# Fitting a nanobody to a Shewanella GCN5-like N-acetyltransferase

The surface this nanobody covers on the Shewanella GCN5-like N-acetyltransferase includes a proline-containing loop with an acidic residue, an aromatic pocket between helices and strands, and a strand leading into a second loop. However plausible they sound, all the structures and binding effects here are computed, not measured.

Target sequence: MIRKATKADASTVWQIRSQAILRTCSSHYSQEIVSNWSSVPMPDGFADVLVHHGALVFEVQNQLLGFGFVDIEQCRLEALFVSPDCVGKGYGRLIASELLLVAKHAGVKLLTLSSSLNAVKFYQGLGFEAKEETLWVHPLGFEITSVLMAKQLS

Starting nanobody: QVQLQESGGGLVQPGGSLRLSCAASGRTLSAYFVSWFRQAPGKEREFVATAVSGGRPPFYADSVQGRFTVSRDNAKNTVYLQMNSLKPEDTAVYYCAIESPWSNTPEPAYWGQGTQVTVSS

Numbering is sequential along each chain, with no antibody scheme. Target residues are labelled as such, and all others are the nanobody's. Each round is compared with the working design, the best so far.

## CDR3 and the outer part of CDR2

Round 1 is W102->M + P106->Y, and what it is predicted to do to binding is weaken it. In CDR3, W102 starts against target W14, F46, V49 and F69 and hydrogen-bonds to target E78, while P106 rests on target T134 and W136. The variant cannot be placed reliably, so its contacts are unknown. Losing a large ring from the aromatic pocket is a plausible cause, but either replacement could be responsible.

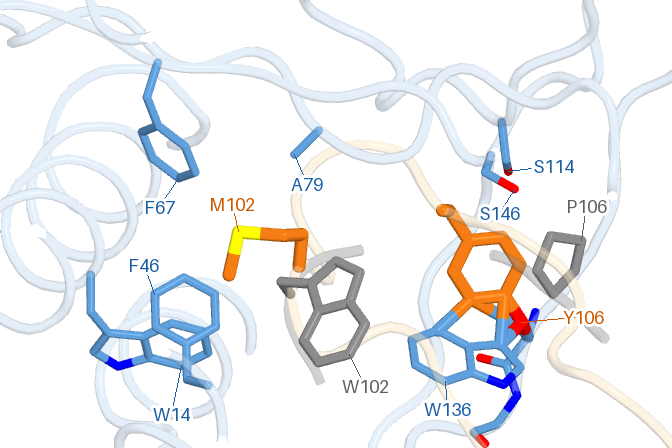
W102->M + P106->Y near target W14, F46 and W136, with old side chains gray, new ones orange and target residues blue. Each close-up shows one of several predicted models, with close polar atoms joined by dashes; only those that persist from model to model count as bonds in the text.

In round 2, R56->S + P106->T leaves predicted binding about the same. Shortening CDR2 residue 56 gives up most of its contact with target P41. T106 keeps the proline's neighbours, adds target L135 and hydrogen-bonds to target T134. The gain and loss may cancel, or both may be minor. The starting design stays.

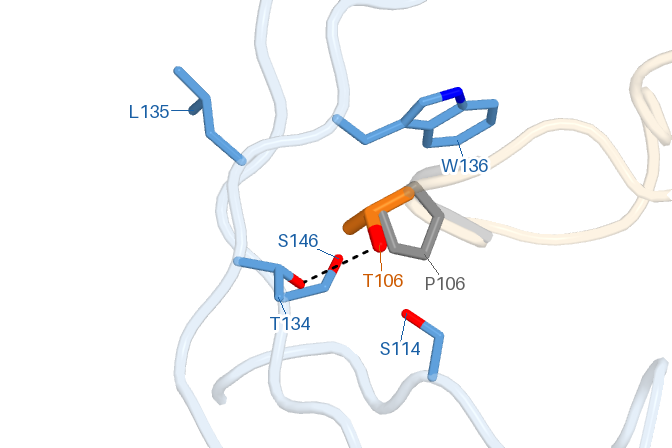
P106->T beside target T134, L135 and W136.

Here's the deal with round 3, P106->H + A109->V: it is expected to bind about as well, so it isn't kept. H106 lies against target W136 and H138, with a backbone hydrogen bond to the former. V109 loses the alanine's backbone bond to target Q74, and N104 lets go of target W37 and S114. It looks like an even trade.

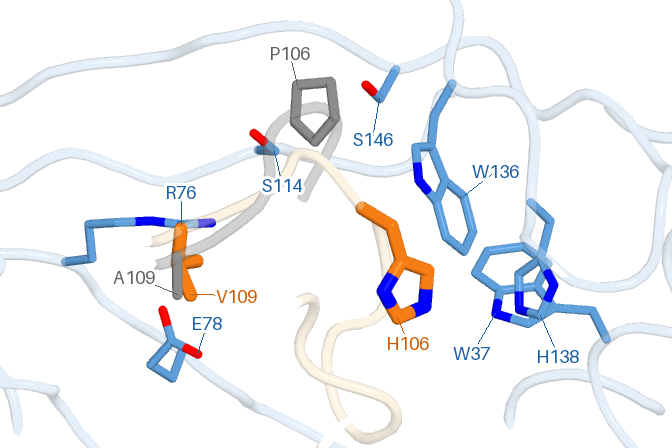
P106->H + A109->V with target R76, E78, W136 and H138.

If R56->F + S103->E goes ahead in round 4, the working design remains the better predicted binder. R56 lies against target P41, and S103 only grazes target E78 and W136. No dependable pose emerges afterwards. A glutamate beside target E78 could be repelled, though that is only an inference.

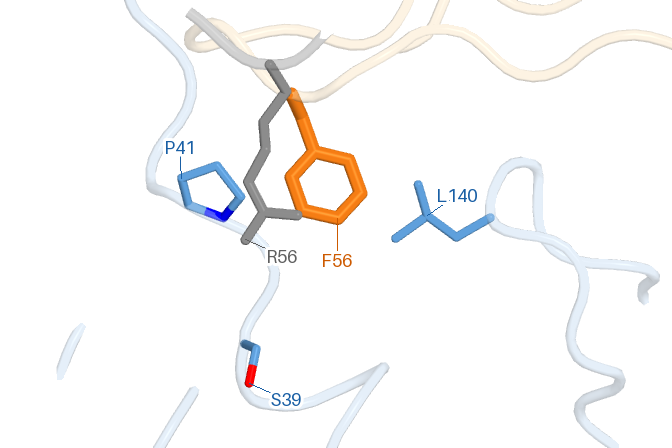
R56->F near target S39, P41 and L140.

## Both target loops and the strand between them

Round 5, G54->S + E99->I, has a beneficial predicted effect on affinity. CDR2's G54 hardly reaches target D44, whereas serine hydrogen-bonds to it. In CDR3, I99 keeps the glutamate's contact with target P139, and a hydrocarbon side chain should suit a proline ring better than a charge does. P101 also gains a backbone bond to target R17, although W102 leaves target W14. The credit can't be divided, and both replacements enter the working design.

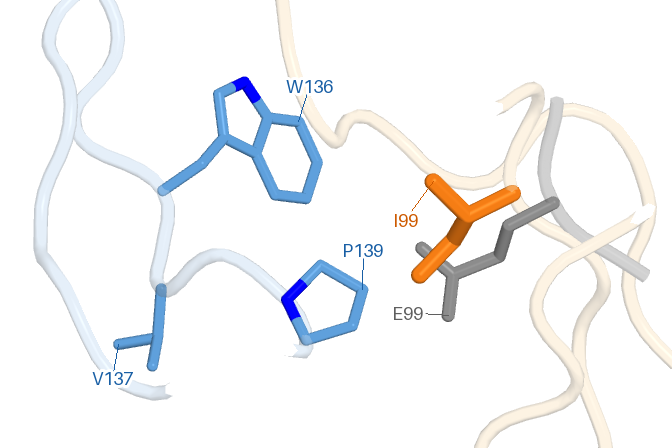
E99->I beside target W136, V137 and P139.

What round 6's S100->R + A109->Y does to modelled binding is leave it about as is. R100 swaps serine's hydrogen bond to target E78 for a salt bridge, but sits near the like charge of target R76. Y109 hydrogen-bonds to target D71, while R27 loses its salt bridge there and W102 loses its bond to target E78. The gains seem to be offset, and the pair is set aside.

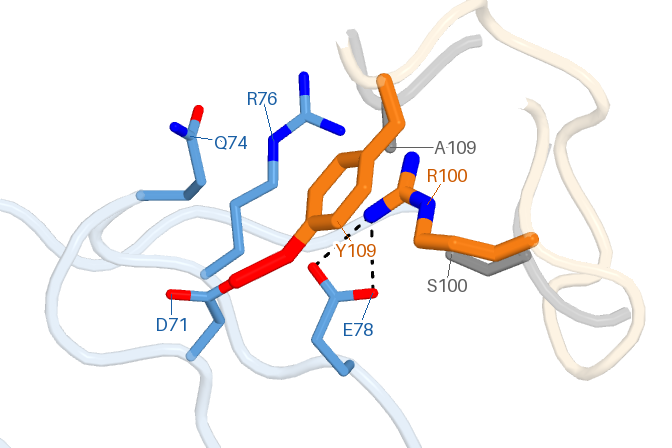
S100->R + A109->Y among target D71, Q74, R76 and E78.

In round 7, T50->V + P106->I reduces predicted binding. V50 in CDR2 touches target P139 just as threonine does. P106 now lies against target W136, H138 and I144, and isoleucine trades the last for target V137 and P139. These contacts don't explain the drop, although losing a hydroxyl or proline's rigidity might.

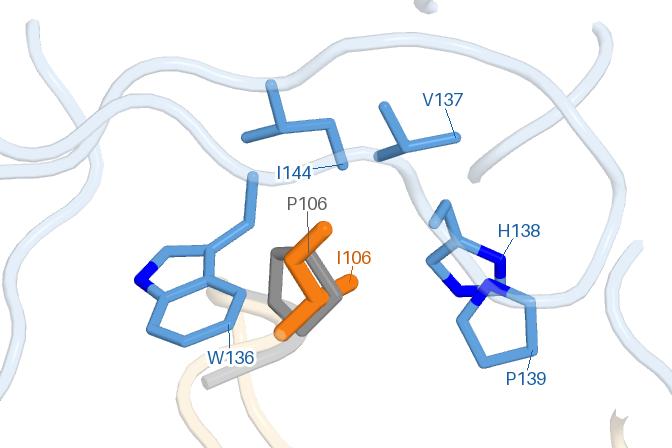
P106->I along target W136, V137, H138, P139 and I144.

## The middle of CDR3 and the aromatic pocket

Round 8 is the P101->M + N104->D variant, and it is modelled to bind worse. M101 retains the backbone bond to target R17 and the contact with target P43, and D104 stays against target F81. With the same partners, the cause is unclear. Methionine may loosen the loop, or aspartate may place a charge in poorly solvated surroundings.

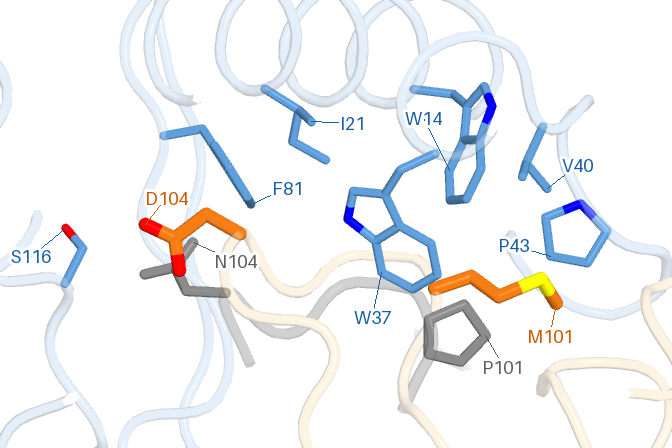
P101->M + N104->D near target W14, P43 and F81.

With R27->H + W102->Y in round 9, the working design is expected to stay ahead. CDR1's R27 has salt bridges to target D71 and E73, but histidine makes no lasting contact. Y102 still meets target F46, V49 and F69, yet lacks the tryptophan's hydrogen bond to target E78. S103 and N104 form new bonds to that glutamate, apparently without making up the difference. Either replacement could be the costly one.

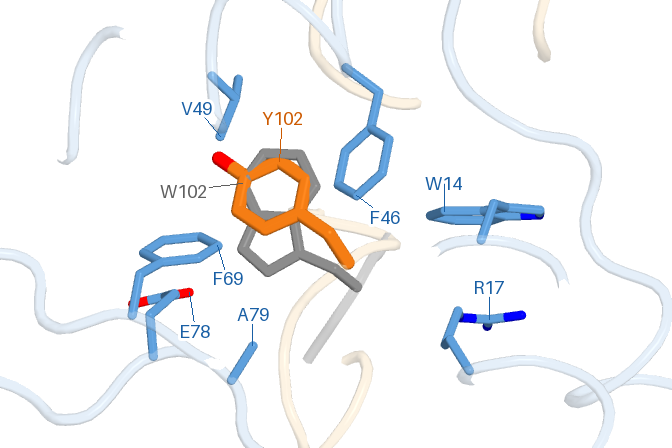
W102->Y among target W14, F46, V49, F69 and E78.

## CDR1, CDR2 and the target's P41–G45 loop

The computed effect on affinity of round 10, A31->Y + S100->R, is favorable. In CDR1, Y31 keeps alanine's contact with target G45 and is long enough to hydrogen-bond to target D48. R100 again replaces a hydrogen bond to target E78 with a salt bridge, close to target R76. The pose shifts, bringing F33 onto target P41 and P43 and framework F37 onto target V137. Since R100 brought no net gain in round 6, tyrosine is the likelier driver, but it isn't tested alone. Both are carried forward.

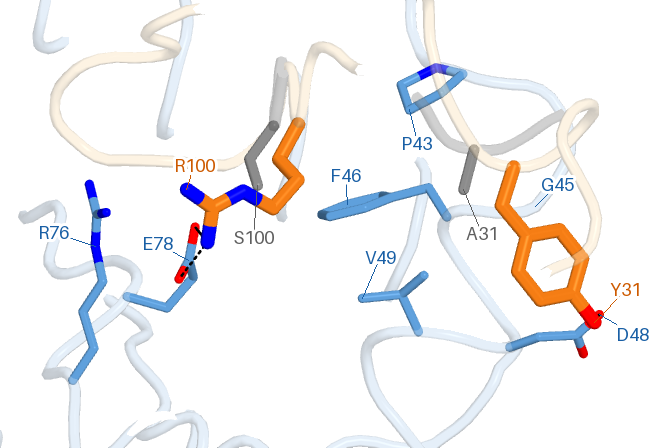
A31->Y + S100->R with target G45, D48, R76 and E78.

Round 11 applies Y31->A + S54->G, which is predicted to weaken binding. Restoring these starting residues removes the hydrogen bonds to target D48 and D44, and the small side chains only skim the loop. F33 and F37 also lose their new contacts. This supports the value of Y31 and S54 together, without separating them.

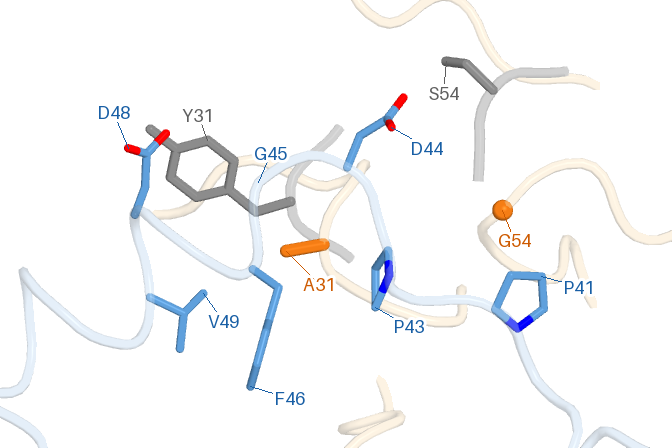
Y31->A + S54->G along target P41, P43, D44, G45 and D48.

In this binder, round 12's S53->R + R100->N lowers the expected affinity. S53 in CDR2 hydrogen-bonds to the backbone of target M42, and arginine exchanges that for a salt bridge with target D44. N100 keeps only a hydrogen bond to target E78. F33 comes off target P41 and P43, so the new charge pair may come at the expense of a close fit.

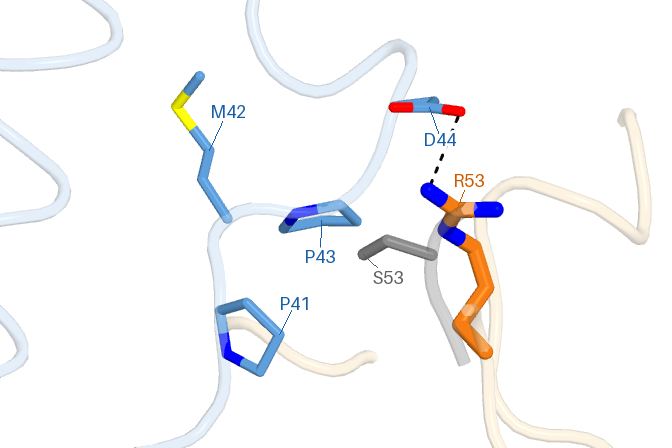
S53->R beside target P41, M42, P43 and D44.

Here's the deal with S35->D + S54->R in round 13: the model has it binding worse. Position 35 in CDR1 only brushes target P139 either way, so aspartate brings a charge with no evident partner. S54 bonds to target D44 through both backbone and side chain, while arginine scarcely reaches it. S53 loses its bond to target M42 too. Opposite charge alone seems a poor substitute for a short, well-placed hydroxyl.

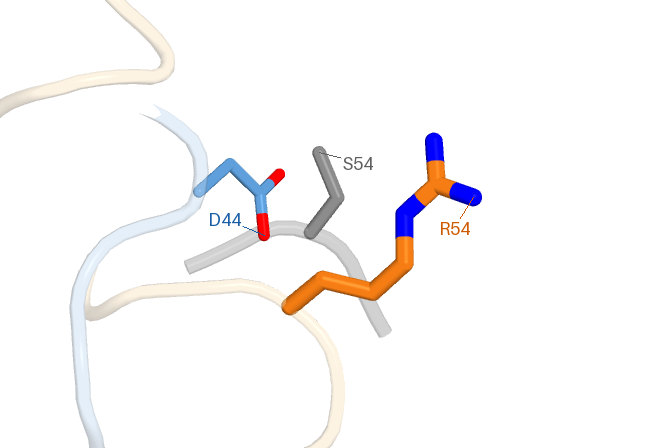
S54->R next to target D44.

If round 14's Y31->K + S53->D goes ahead, the working design is still the stronger predicted binder. Lysine might be expected to pair with target D48, but it loses the tyrosine's bond and only grazes target P43 and G45. D53 trades the backbone of target M42 for that of target D44, close to the latter's negative charge. S54's backbone bond there disappears as well. Both lost fit and repulsion could contribute.

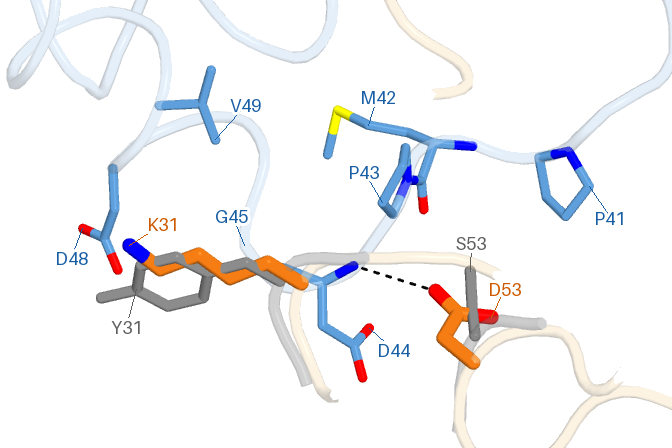
Y31->K + S53->D with target M42, P43, D44, G45 and D48.

Round 15, S35->Y + S53->Y, has a strongly detrimental predicted effect. Y35 makes fuller contact with target P139 than serine does. Y53 spreads over target P41, M42 and P43, bonding to the backbone of target P41 in place of M42. Meanwhile F33 loses both prolines and F37 loses target V137. The added bulk probably displaces side chains that already fit well.

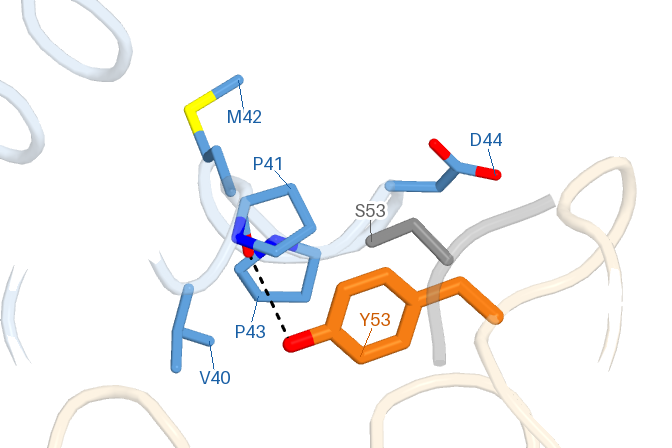
S53->Y against target V40, P41, M42 and P43.

What F33->Y + R56->S does to predicted binding in round 16 is strengthen it. Y33 in CDR1 keeps phenylalanine's contacts with target V40, P41 and P43, adds target P139, and hydrogen-bonds to the backbone of target P41. S56 still touches target P41, as arginine did. R56->S was part of a neutral pair in round 2, which points toward the new hydroxyl on Y33 without proving it. Both replacements are kept.

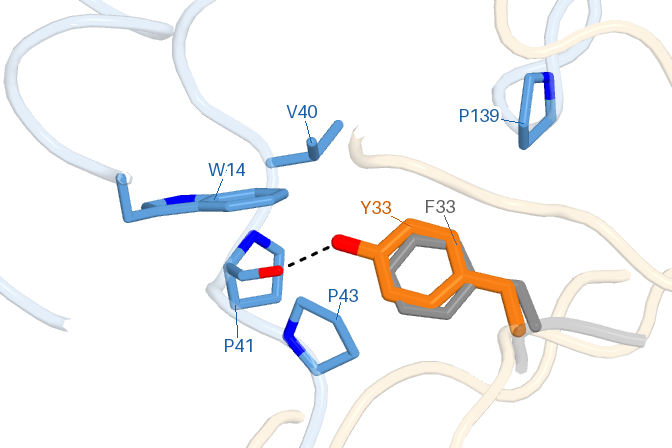
F33->Y among target V40, P41, P43 and P139.

## What this surface asks of a binder

The best design overall carries A31->Y + F33->Y + G54->S + R56->S + E99->I + S100->R. It is predicted to bind far better than the start, with a confidently modelled interface.

Final nanobody: QVQLQESGGGLVQPGGSLRLSCAASGRTLSYYYVSWFRQAPGKEREFVATAVSSGSPPFYADSVQGRFTVSRDNAKNTVYLQMNSLKPEDTAVYYCAIIRPWSNTPEPAYWGQGTQVTVSS

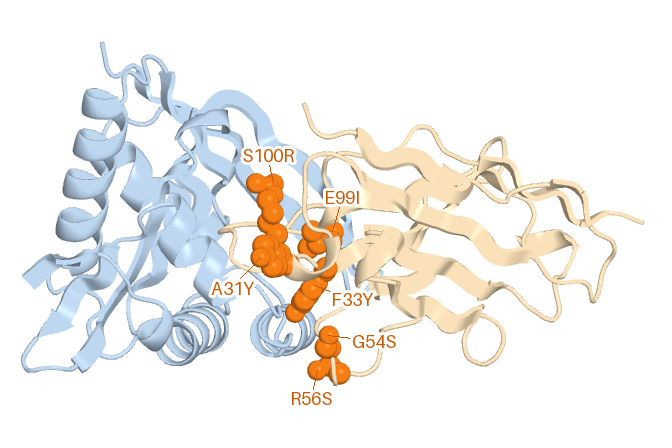
The final complex, with the target pale blue, the nanobody pale orange and side chains that differ from the start as orange spheres.

Along the target's P41–D48 stretch, the predictions favor neutral hydrogen-bonding side chains of the right length. Tyrosine at 31 reaches target D48, and tyrosine at 33 covers the prolines while bonding to the backbone. Serines at 53 and 54 fit against target M42 and D44, and serine suffices at 56.

In CDR3, they favor nonpolar I99 against target P139, and retaining P101 and W102 by the aromatic pocket. R100, S103 and N104 engage target E78, although arginine's own benefit is uncertain. Position 106, by target W136, appears to tolerate threonine or histidine, but no variant there improves the prediction.

Because the replacements come in pairs, the warnings apply to combinations. The predictions disfavor variants with charge or bulk at 35, 53 or 54, lysine or alanine at 31, acids at 103 or 104, or a smaller residue at 102. Above all, be wary of a new contact that pulls the ring at 33 away from target P41 and P43.